Shaping an antibody against FliT

An arginine on a loop stands out from an otherwise helical site on FliT, a flagellar protein from Pantoea. The binder is an antibody Fv with a heavy and a light chain. Every structure and outcome here is computed, with effects on binding inferred from models of the complex and never measured.

The target sequence is: MKFNELLGWYEQLLSQSNTMIVQAKNGQWEALIESEMIYLQSVEVISSEQANNGYRSSSRKEIRSLLNKVLANEDELKNLLSSRMDEIRSQPYVAMQ

The starting design is: VH: QVQLQESGPGLVKPSETLSVTCTVSGGYFSYLIYLWGWIRQPPGKGLEWIGSISRAGSTNYNPSLKSRVTISVDTSKNQFSLKLSSVTAADTAVYYCARQSRIVDYDDEIRIMYLIDHWGQGTLVTVSS VL: DIQMTQSPSTLSASVGDSVTITCRASQSISSYLAWYQQKPGKAPKLLIYKASTLQSGVPSRFSGSGSGTEFTLTISSLQPDDFATYYCQQSNSPPLTFGQGTKLEIK

Computed backbone of the complex, before any changes:
């Protein structure tokens, strides 16, 4: 995978995480579970590409910027889900948390 | 607390198919982050990863065994199974089922670590005529 | 495939000693290395992940370090319960691969 393709996967991951935040805020729990599955698939693609190509420059400003936004979204999603823990405990995909 | 228990015949004839089933208890079988794996250990020797399966049925096999391995899942019974075809004496081993976790690491880049956080007791399968 | 090589194969020590076991990967695995302890007749048990993070319930006399291709497990102040076989495992990418093991024996 070339760097521009990897950058595209990070952009897609950020877009997916933004969607998950909207779904959590709107109580769209079934859709959120589906989005979490797609998110994990995207994480696996990104991880595999970075492991297989040896050196990847995570210091590139574009990748670092996208990573920081994804991290911020993960923190926000954690907070949204923790306030709803009792309603979510029976969900088969809660293990992402 | 997750528990894993292997079951199956302990003796298999050469050229036949080795079969082991793992029953999962403790309520974690449907969690997305987990994969369900098989590892074997010949007597007195080291560990060899055989492969894994997700709850949805997605498999990943060790290339060294891929032509002979089938891993399957039965979500209604909280079970997953190993079949290894065309066995020889070299396939004599303790077979462990295991829970594997996929942990996302966000430090420098987005990565997944692949861990084995729980193991069954193991079952010896002997390949002998 | 990433090959893992452990040294030594066997290590003799006394209760109260400190020991170090090393593990080398055939290519960089970042910090994605796990250590397992296996007692005779038992399944392995996860001790350390991400090179240096102790699994819950593991005594603090176990410690790990390293990154890239070279890693160490250190066990300080050995207890009788620590005499076992230790395996490293690269957790970087499938296929998951293990070192050949280090048997820690009582002197």
């Amino acid at each position: 995978m070339k760097f521009n393709e990897l950058l595209g996967w990070y952009e897609q991951l950020l877009s997916q995480s933004n969607t998950m935040i909207v779904q959590a805020k709107n109580g769209q729990w079934e859709a959120l579970i589906e989005s979490e599955m797609i998110y994990l698939q995207s994480v696996e693609v990104i991880s595999s590409e970075q492991a297989n190509n040896g050196y990847r420059s995570s210091s590139r400003k574009e990748i670092r910027s996208l990573l920081n936004k994804v991290l911020a979204n993960e923190d926000e999603l954690k907070n949204l889900l923790s306030s709803r823990m009792d309603e979510i405990r029976s969900q088969p995909y809660v293990a992402m948390q | 607390q997750v528990q894993l228990q292997e079951s199956g015949p302990g003796l298999v004839k050469p050229s036949e198919t080795l079969s082991v089933t793992c029953t999962v208890s403790g309520g974690y079988f449907s969690y997305l982050i987990y994969l369900w794996g098989w590892i074997r250990q010949p007597p007195g020797k080291g560990l060899e990863w055989i492969g894994s399966i997700s709850r949805a049925g997605s498999t990943n096999y060790n290339p060294s065994l891929k032509s002979r391995v089938t891993i399957s899942v039965d979500t209604s019974k909280n079970q997953f199974s190993l079949k290894l075809s065309s066995v020889t004496a070299a396939d004599t081993a303790v077979y462990y089922c295991a829970r594997q976790s996929r942990i996302v690491d966000y430090d420098d880049e987005i990565r997944i670590m692949y861990l084995i956080d729980h193991w069954g007791q193991g079952t010896l399968v002997t390949v002998s005529s | 495939d990433i090959q893992m090589t452990q040294s030594p194969s066997t290590l003799s020590a006394s209760v109260g000693d400190s020991v170090t076991i090393t593990c080398r990967a055939s290519q960089s695995i970042s910090s994605y290395l796990a250590w397992y302890q296996q007692k005779p007749g038992k399944a392995p048990k996860l001790l350390i992940y991400k090179a240096s993070t102790l699994q819950s319930g593991v005594p603090s006399r176990f410690s790990g370090s390293g990154s890239g291709t070279e890693f160490t497990l250190t066990i300080s102040s050995l207890q009788p319960d620590d005499f076992a076989t230790y395996y490293c495992q690269q957790s970087n990418s499938p296929p998951l691969t293990f070192g050949q093991g280090t048997k820690l024996e009582i002197k």

Numbering runs sequentially along each chain. Antibody residues and mutations carry their chain name, while other residues belong to the target. At the start, heavy CDR-H3 lies against Y10, Y39, V43, E44, Q50 and L67, and CDR-H1 touches M37. Each candidate is built on the best design so far and compared with it.

What does heavy Y31F do in CDR-H1? The rank stays about the same. The tyrosine only grazes P92 and A95, and phenylalanine finds no steady partner, so the hydroxyl seems to contribute little. Heavy D108 loses its salt bridge to R64, and the mutation is not kept.

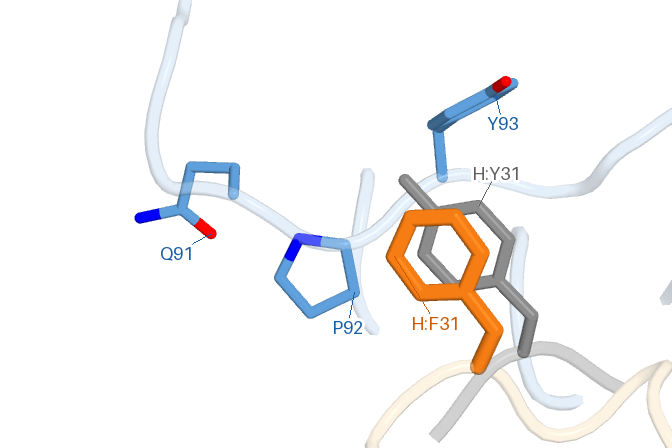
Heavy Y31F near Q91, P92 and Y93, with the old binder laid onto the new pose, the old side chain gray, the new one orange and target residues blue. Here and below, any dashes link polar atoms that lie close in one sampled model; the discussion ignores those that don't recur across predictions.

How do heavy L32M and I33R in CDR-H1 fare with heavy S101E in CDR-H3? This candidate ranks better, and all three mutations carry forward. The pose shifts, and heavy R33 forms a salt bridge with E36, where isoleucine rested against A95. Methionine packs on M37 as leucine did, and heavy position 101 has no steady contact either way. The charge pairing is a plausible cause, though the mutations arrive together.

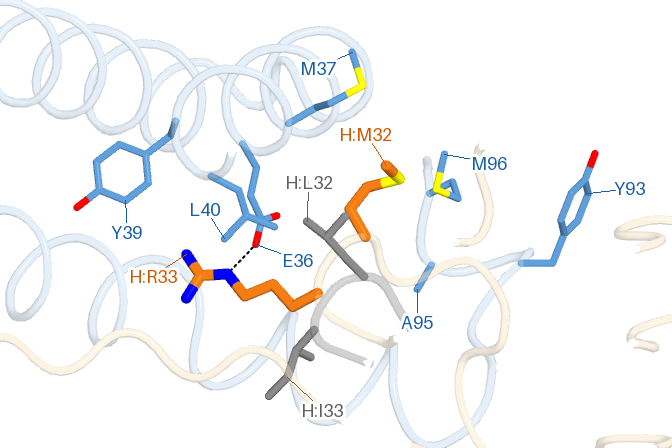
Heavy L32M and I33R with E36, M37, L40 and A95.

What follows from heavy Y28D in CDR-H1 with heavy D107E and I112R in CDR-H3? Computed binding goes down, and the set is dropped. The new acids barely reach K78 and R60. Heavy R112 gains a salt bridge to E44 but gives up isoleucine's packing on V43 and S47. As the pose moves, heavy V104 leaves V43 and heavy Y106 loses Y39 and V70, so the charge pair may not repay the lost packing.

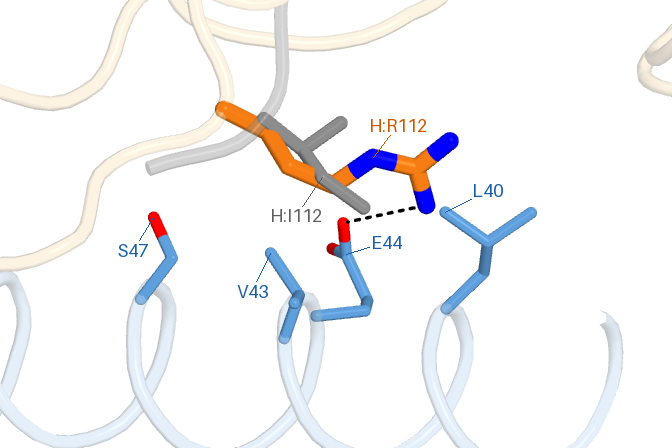
Heavy I112R beside V43, E44 and S47.

Where do heavy M32L, R33L and Y106F leave the design? It ranks far lower, and they are discarded. No reliable pose emerges, so the new contacts cannot be read. Leucine cannot reproduce the salt bridge to E36, and phenylalanine lacks the hydroxyl that bonded to Y39 and E74. Either loss could matter.

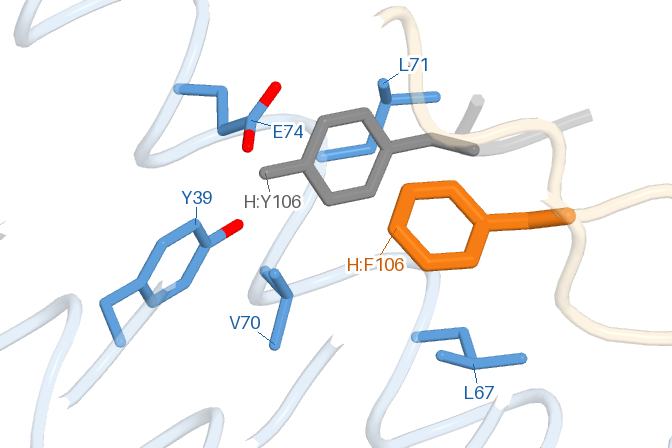
Heavy Y106F with Y39, L67, L71 and E74.

What is the effect of heavy G26D in CDR-H1? The candidate ranks worse, so glycine stays. Glycine has no steady contact, and aspartate only brushes R89, while heavy M32 and R33 actually gain packing. The contacts do not explain the decline.

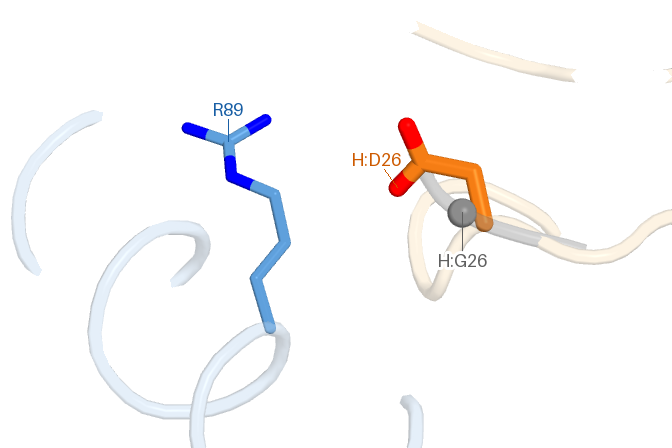
Heavy G26D near R89, with the old binder laid onto the new pose.

How does the design respond to heavy Y28G, Y106R and E109D? It ranks lower, and none is kept. Heavy position 28 remains out of contact, and heavy D109 packs on Q50 as glutamate did. Heavy R106 pairs with D75 and still touches L71, but loses the ring's contacts with Y39, L67, V70 and E74. That largely nonpolar surface probably prefers an aromatic side chain. Heavy I110 also loses its backbone bond to Q50.

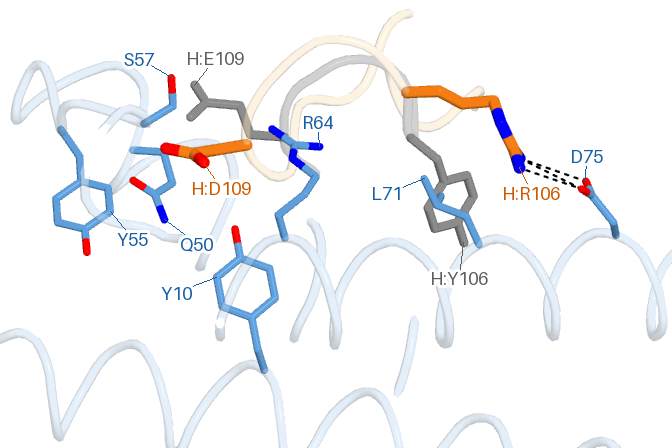
Heavy E109D and Y106R with Q50, L71 and D75.

What happens with heavy I110A, in CDR-H3? Computed binding falls sharply, and isoleucine is retained. It nestles among Y10, V43, I46 and L67, whereas alanine keeps only the L67 packing and a backbone hydrogen bond to Y10. The pose shifts, and a new salt bridge from heavy R55 to E36 does not compensate. This single mutation suggests that the hydrophobic pocket needs filling.

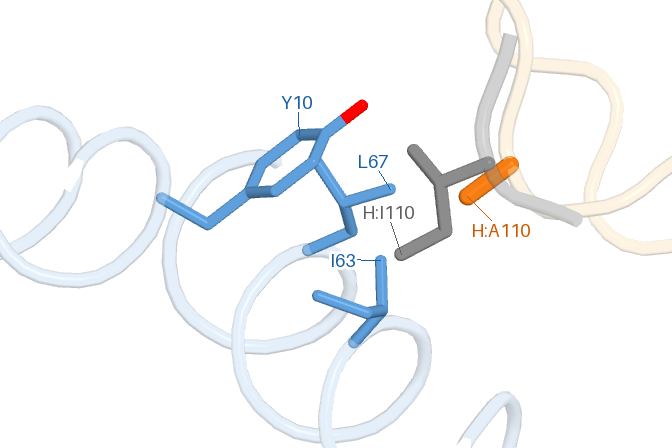
Heavy I110A with Y10, I63 and L67, the old binder laid onto the new pose.

What of heavy Y28H, Y31H and I110T together? They rank worse and are set aside. In a shifted pose, heavy H28 packs on S82 and M85 and heavy H31 on K78, where the tyrosines touched little or nothing. Heavy T110, however, only skims Y10 and L67, and heavy R111 and I112 lose contacts with S47. Threonine is branched like isoleucine, but probably too small and polar for the pocket.

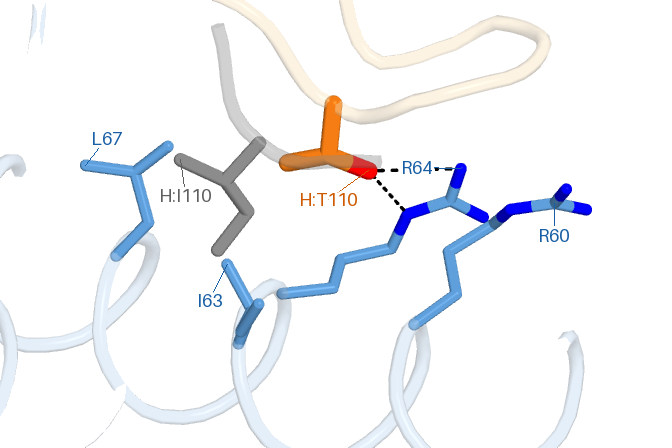
Heavy I110T near I63, R64 and L67, with the old binder laid onto the new pose.

How do heavy Y28K, R102S and I110A compare? The rank drops, and the best design so far stands. Heavy K28 hardly touches S82, heavy S102 forfeits arginine's packing on L40 and salt bridge to E44, and alanine sits loosely in the pocket. The pose shifts and heavy E109 gains hydrogen bonds to Y10 and Q50, which may be why the decline is milder than with alanine alone.

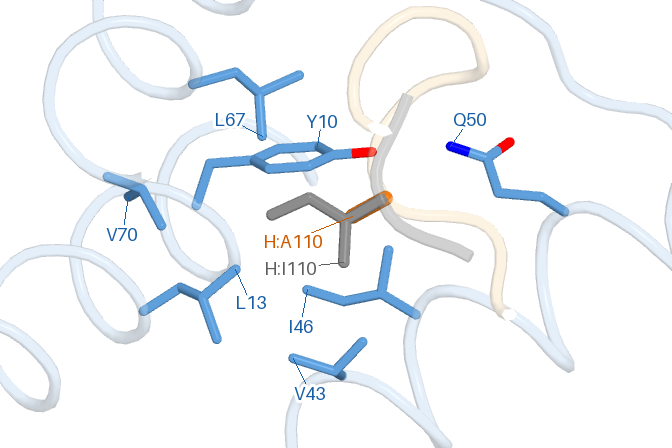
Heavy I110A among Y10, V43, I46 and L67.

What comes of heavy M32L, R33I and Y106F? This candidate ranks far worse and is not kept. Heavy L32 packs on I33, E36 and M37, but heavy I33 has no steady contact to replace the E36 salt bridge. Heavy F106 holds L71 and E74 while losing the hydrogen bonds and the packing on L67 and V70. The damage could come from either site.

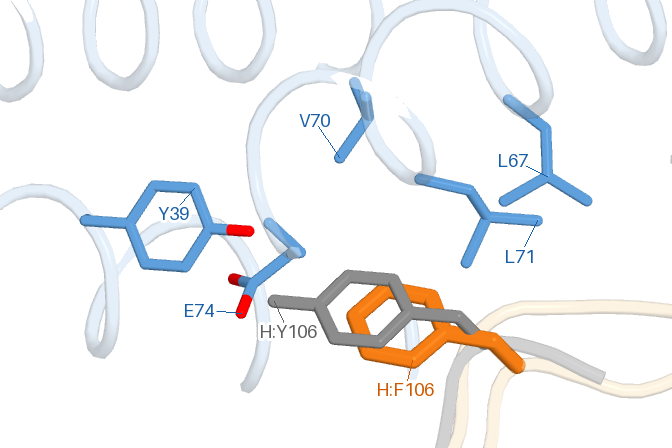
Heavy Y106F with Y39, V70, L71 and E74.

What does heavy I112V change in CDR-H3? Computed binding goes up, and valine is adopted. It keeps the packing on V43 but releases E44 and S47. Elsewhere, heavy Y31 meets M85, heavy M32 meets I33, and heavy D108 forms a backbone-to-backbone hydrogen bond with S58. The gain may come from the loops resettling, since valine itself touches less.

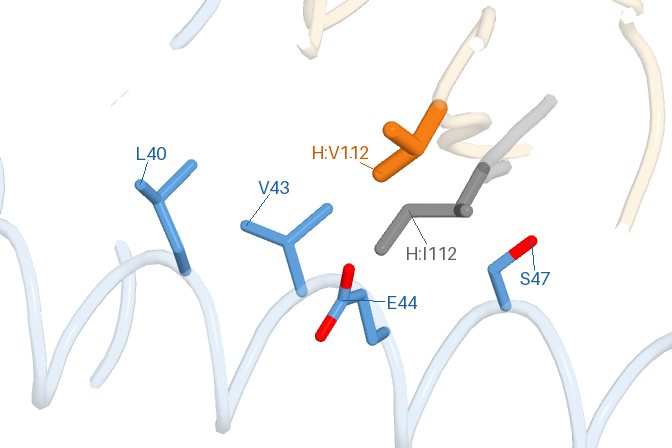
Heavy I112V beside V43, E44 and S47.

How do heavy Y106F, E109T and V112I perform? The candidate ranks higher and becomes the best design so far. Heavy F106 packs on S58, L67 and L71, just as tyrosine does in the preceding pose. Heavy T109 adds hydrogen bonds to Y10 and Q50, restored heavy I112 reaches E44 again, and heavy I110 gains L13. These gains appear to outweigh losing the heavy R102 salt bridge to E44 and the heavy V104 packing on V43. Threonine's short polar side chain looks well placed, but its share is not isolated.

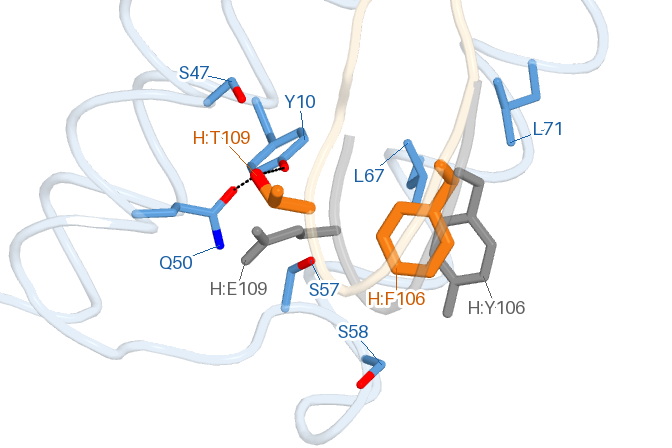
Heavy Y106F and E109T with Y10, Q50, S58, L67 and L71.

What results from heavy R33L, E101Q and T109E? Computed binding goes down steeply, and they are dropped. The model yields no trustworthy pose. Heavy E101 had no steady contact, but heavy T109 bonded to Y10 and Q50, and heavy R33 packed on L40 while bridging E36 and E74. Leucine offers those acids no countercharge, which is one likely cause.

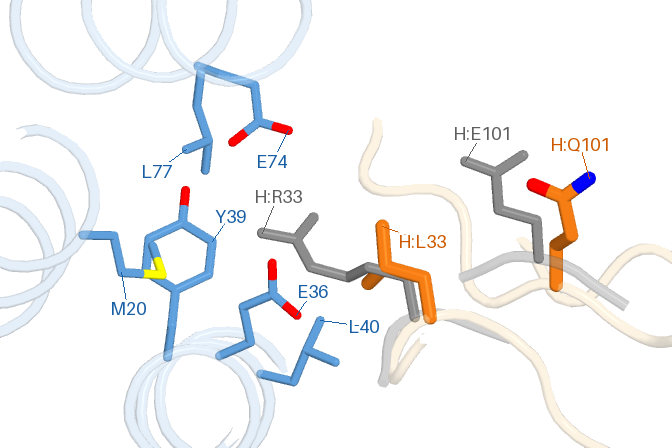
Heavy R33L and E101Q near E36, L40 and E74.

Does heavy F106Y alter the ranking? It is essentially unchanged, and phenylalanine stays. Both rings pack on L67 and L71, although tyrosine lets go of S58. In this pose the hydroxyl appears dispensable.

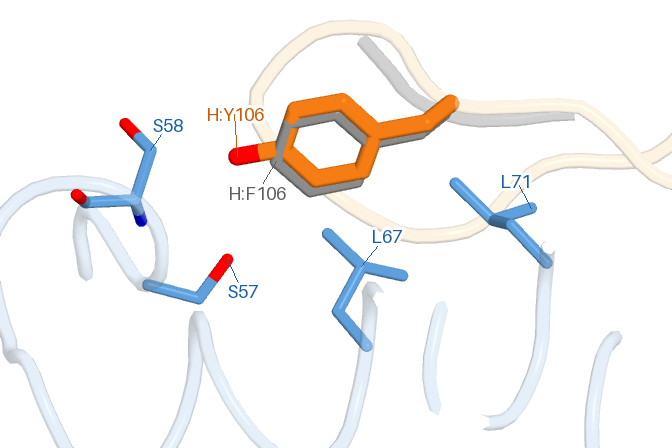
Heavy F106Y with S58, L67 and L71.

What does heavy R33I do on its own? It ranks far lower, so arginine remains. Isoleucine cannot pair with E36 or E74, and no dependable pose is found. The starting design had isoleucine here, but the present interface seems to rely on the arginine. Its loss could also account for the earlier steep declines that included this position.

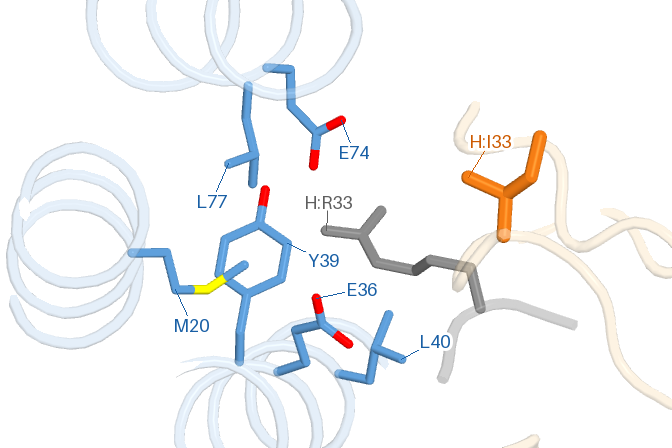
Heavy R33I near E36, L40 and E74.

Where do heavy Y28F, R33F and R102E place? They rank much worse and are discarded. The pose is too uncertain to show new contacts. Heavy Y28 only grazed W29 and heavy R102 only grazed L40, so losing the salt bridges of heavy R33 is the likeliest cause. Another acid near this acidic face may add repulsion.

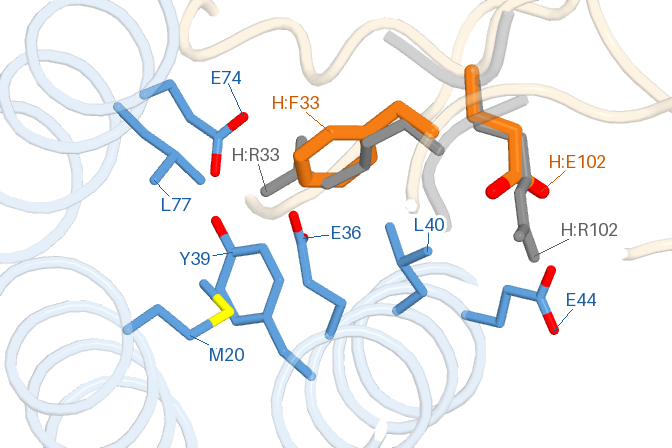
Heavy R33F and R102E near E36, E44 and E74, with the variant laid onto the earlier design's pose.

What is the outcome of heavy Y114W in CDR-H3? Computed binding drops a long way, and tyrosine is kept. Tryptophan packs on E44 without tyrosine's hydrogen bond to it. The pose shifts, bringing heavy Y28 and Y31 against K78 but pulling heavy R33 off E36. The larger ring probably disturbs the fit well beyond its own position.

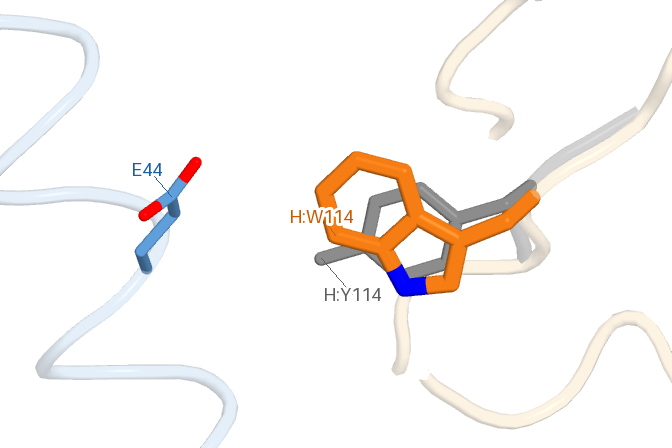
Heavy Y114W beside E44, with the old binder laid onto the new pose.

The best design overall carries heavy L32M, I33R, S101E, Y106F and E109T, with the light chain unchanged. It ranks far better than the start, and its predicted interface is confident.

Its sequence is: VH: QVQLQESGPGLVKPSETLSVTCTVSGGYFSYMRYLWGWIRQPPGKGLEWIGSISRAGSTNYNPSLKSRVTISVDTSKNQFSLKLSSVTAADTAVYYCARQERIVDFDDTIRIMYLIDHWGQGTLVTVSS VL: DIQMTQSPSTLSASVGDSVTITCRASQSISSYLAWYQQKPGKAPKLLIYKASTLQSGVPSRFSGSGSGTEFTLTISSLQPDDFATYYCQQSNSPPLTFGQGTKLEIK

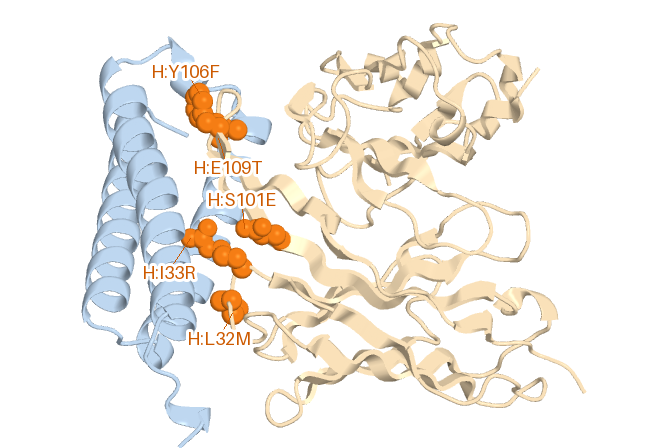
The whole final complex, with the target pale blue, the binder pale orange and side chains that differ from the start as orange spheres.

Against this target, the predictions favor arginine at heavy 33, pairing with E36 and E74, and a substantial hydrophobic side chain such as isoleucine at heavy 110, among Y10, L13, V43, I46 and L67. They favor tyrosine at heavy 114 to bond with E44, either phenylalanine or tyrosine at heavy 106 against L67 and L71, and isoleucine or valine at heavy 112 on V43. With less direct evidence, they support threonine at heavy 109 beside Y10 and Q50, methionine at heavy 32 on I33 and M37, and aspartate at heavy 108, which pairs with the loop arginine R56.

They disfavor a nonpolar residue at heavy 33, a small or polar one at heavy 110, tryptophan at heavy 114 and aspartate at heavy 26. Arginine at heavy 106 or 112 also appears unhelpful, though seen only in combinations, where a new salt bridge comes at the expense of hydrophobic packing.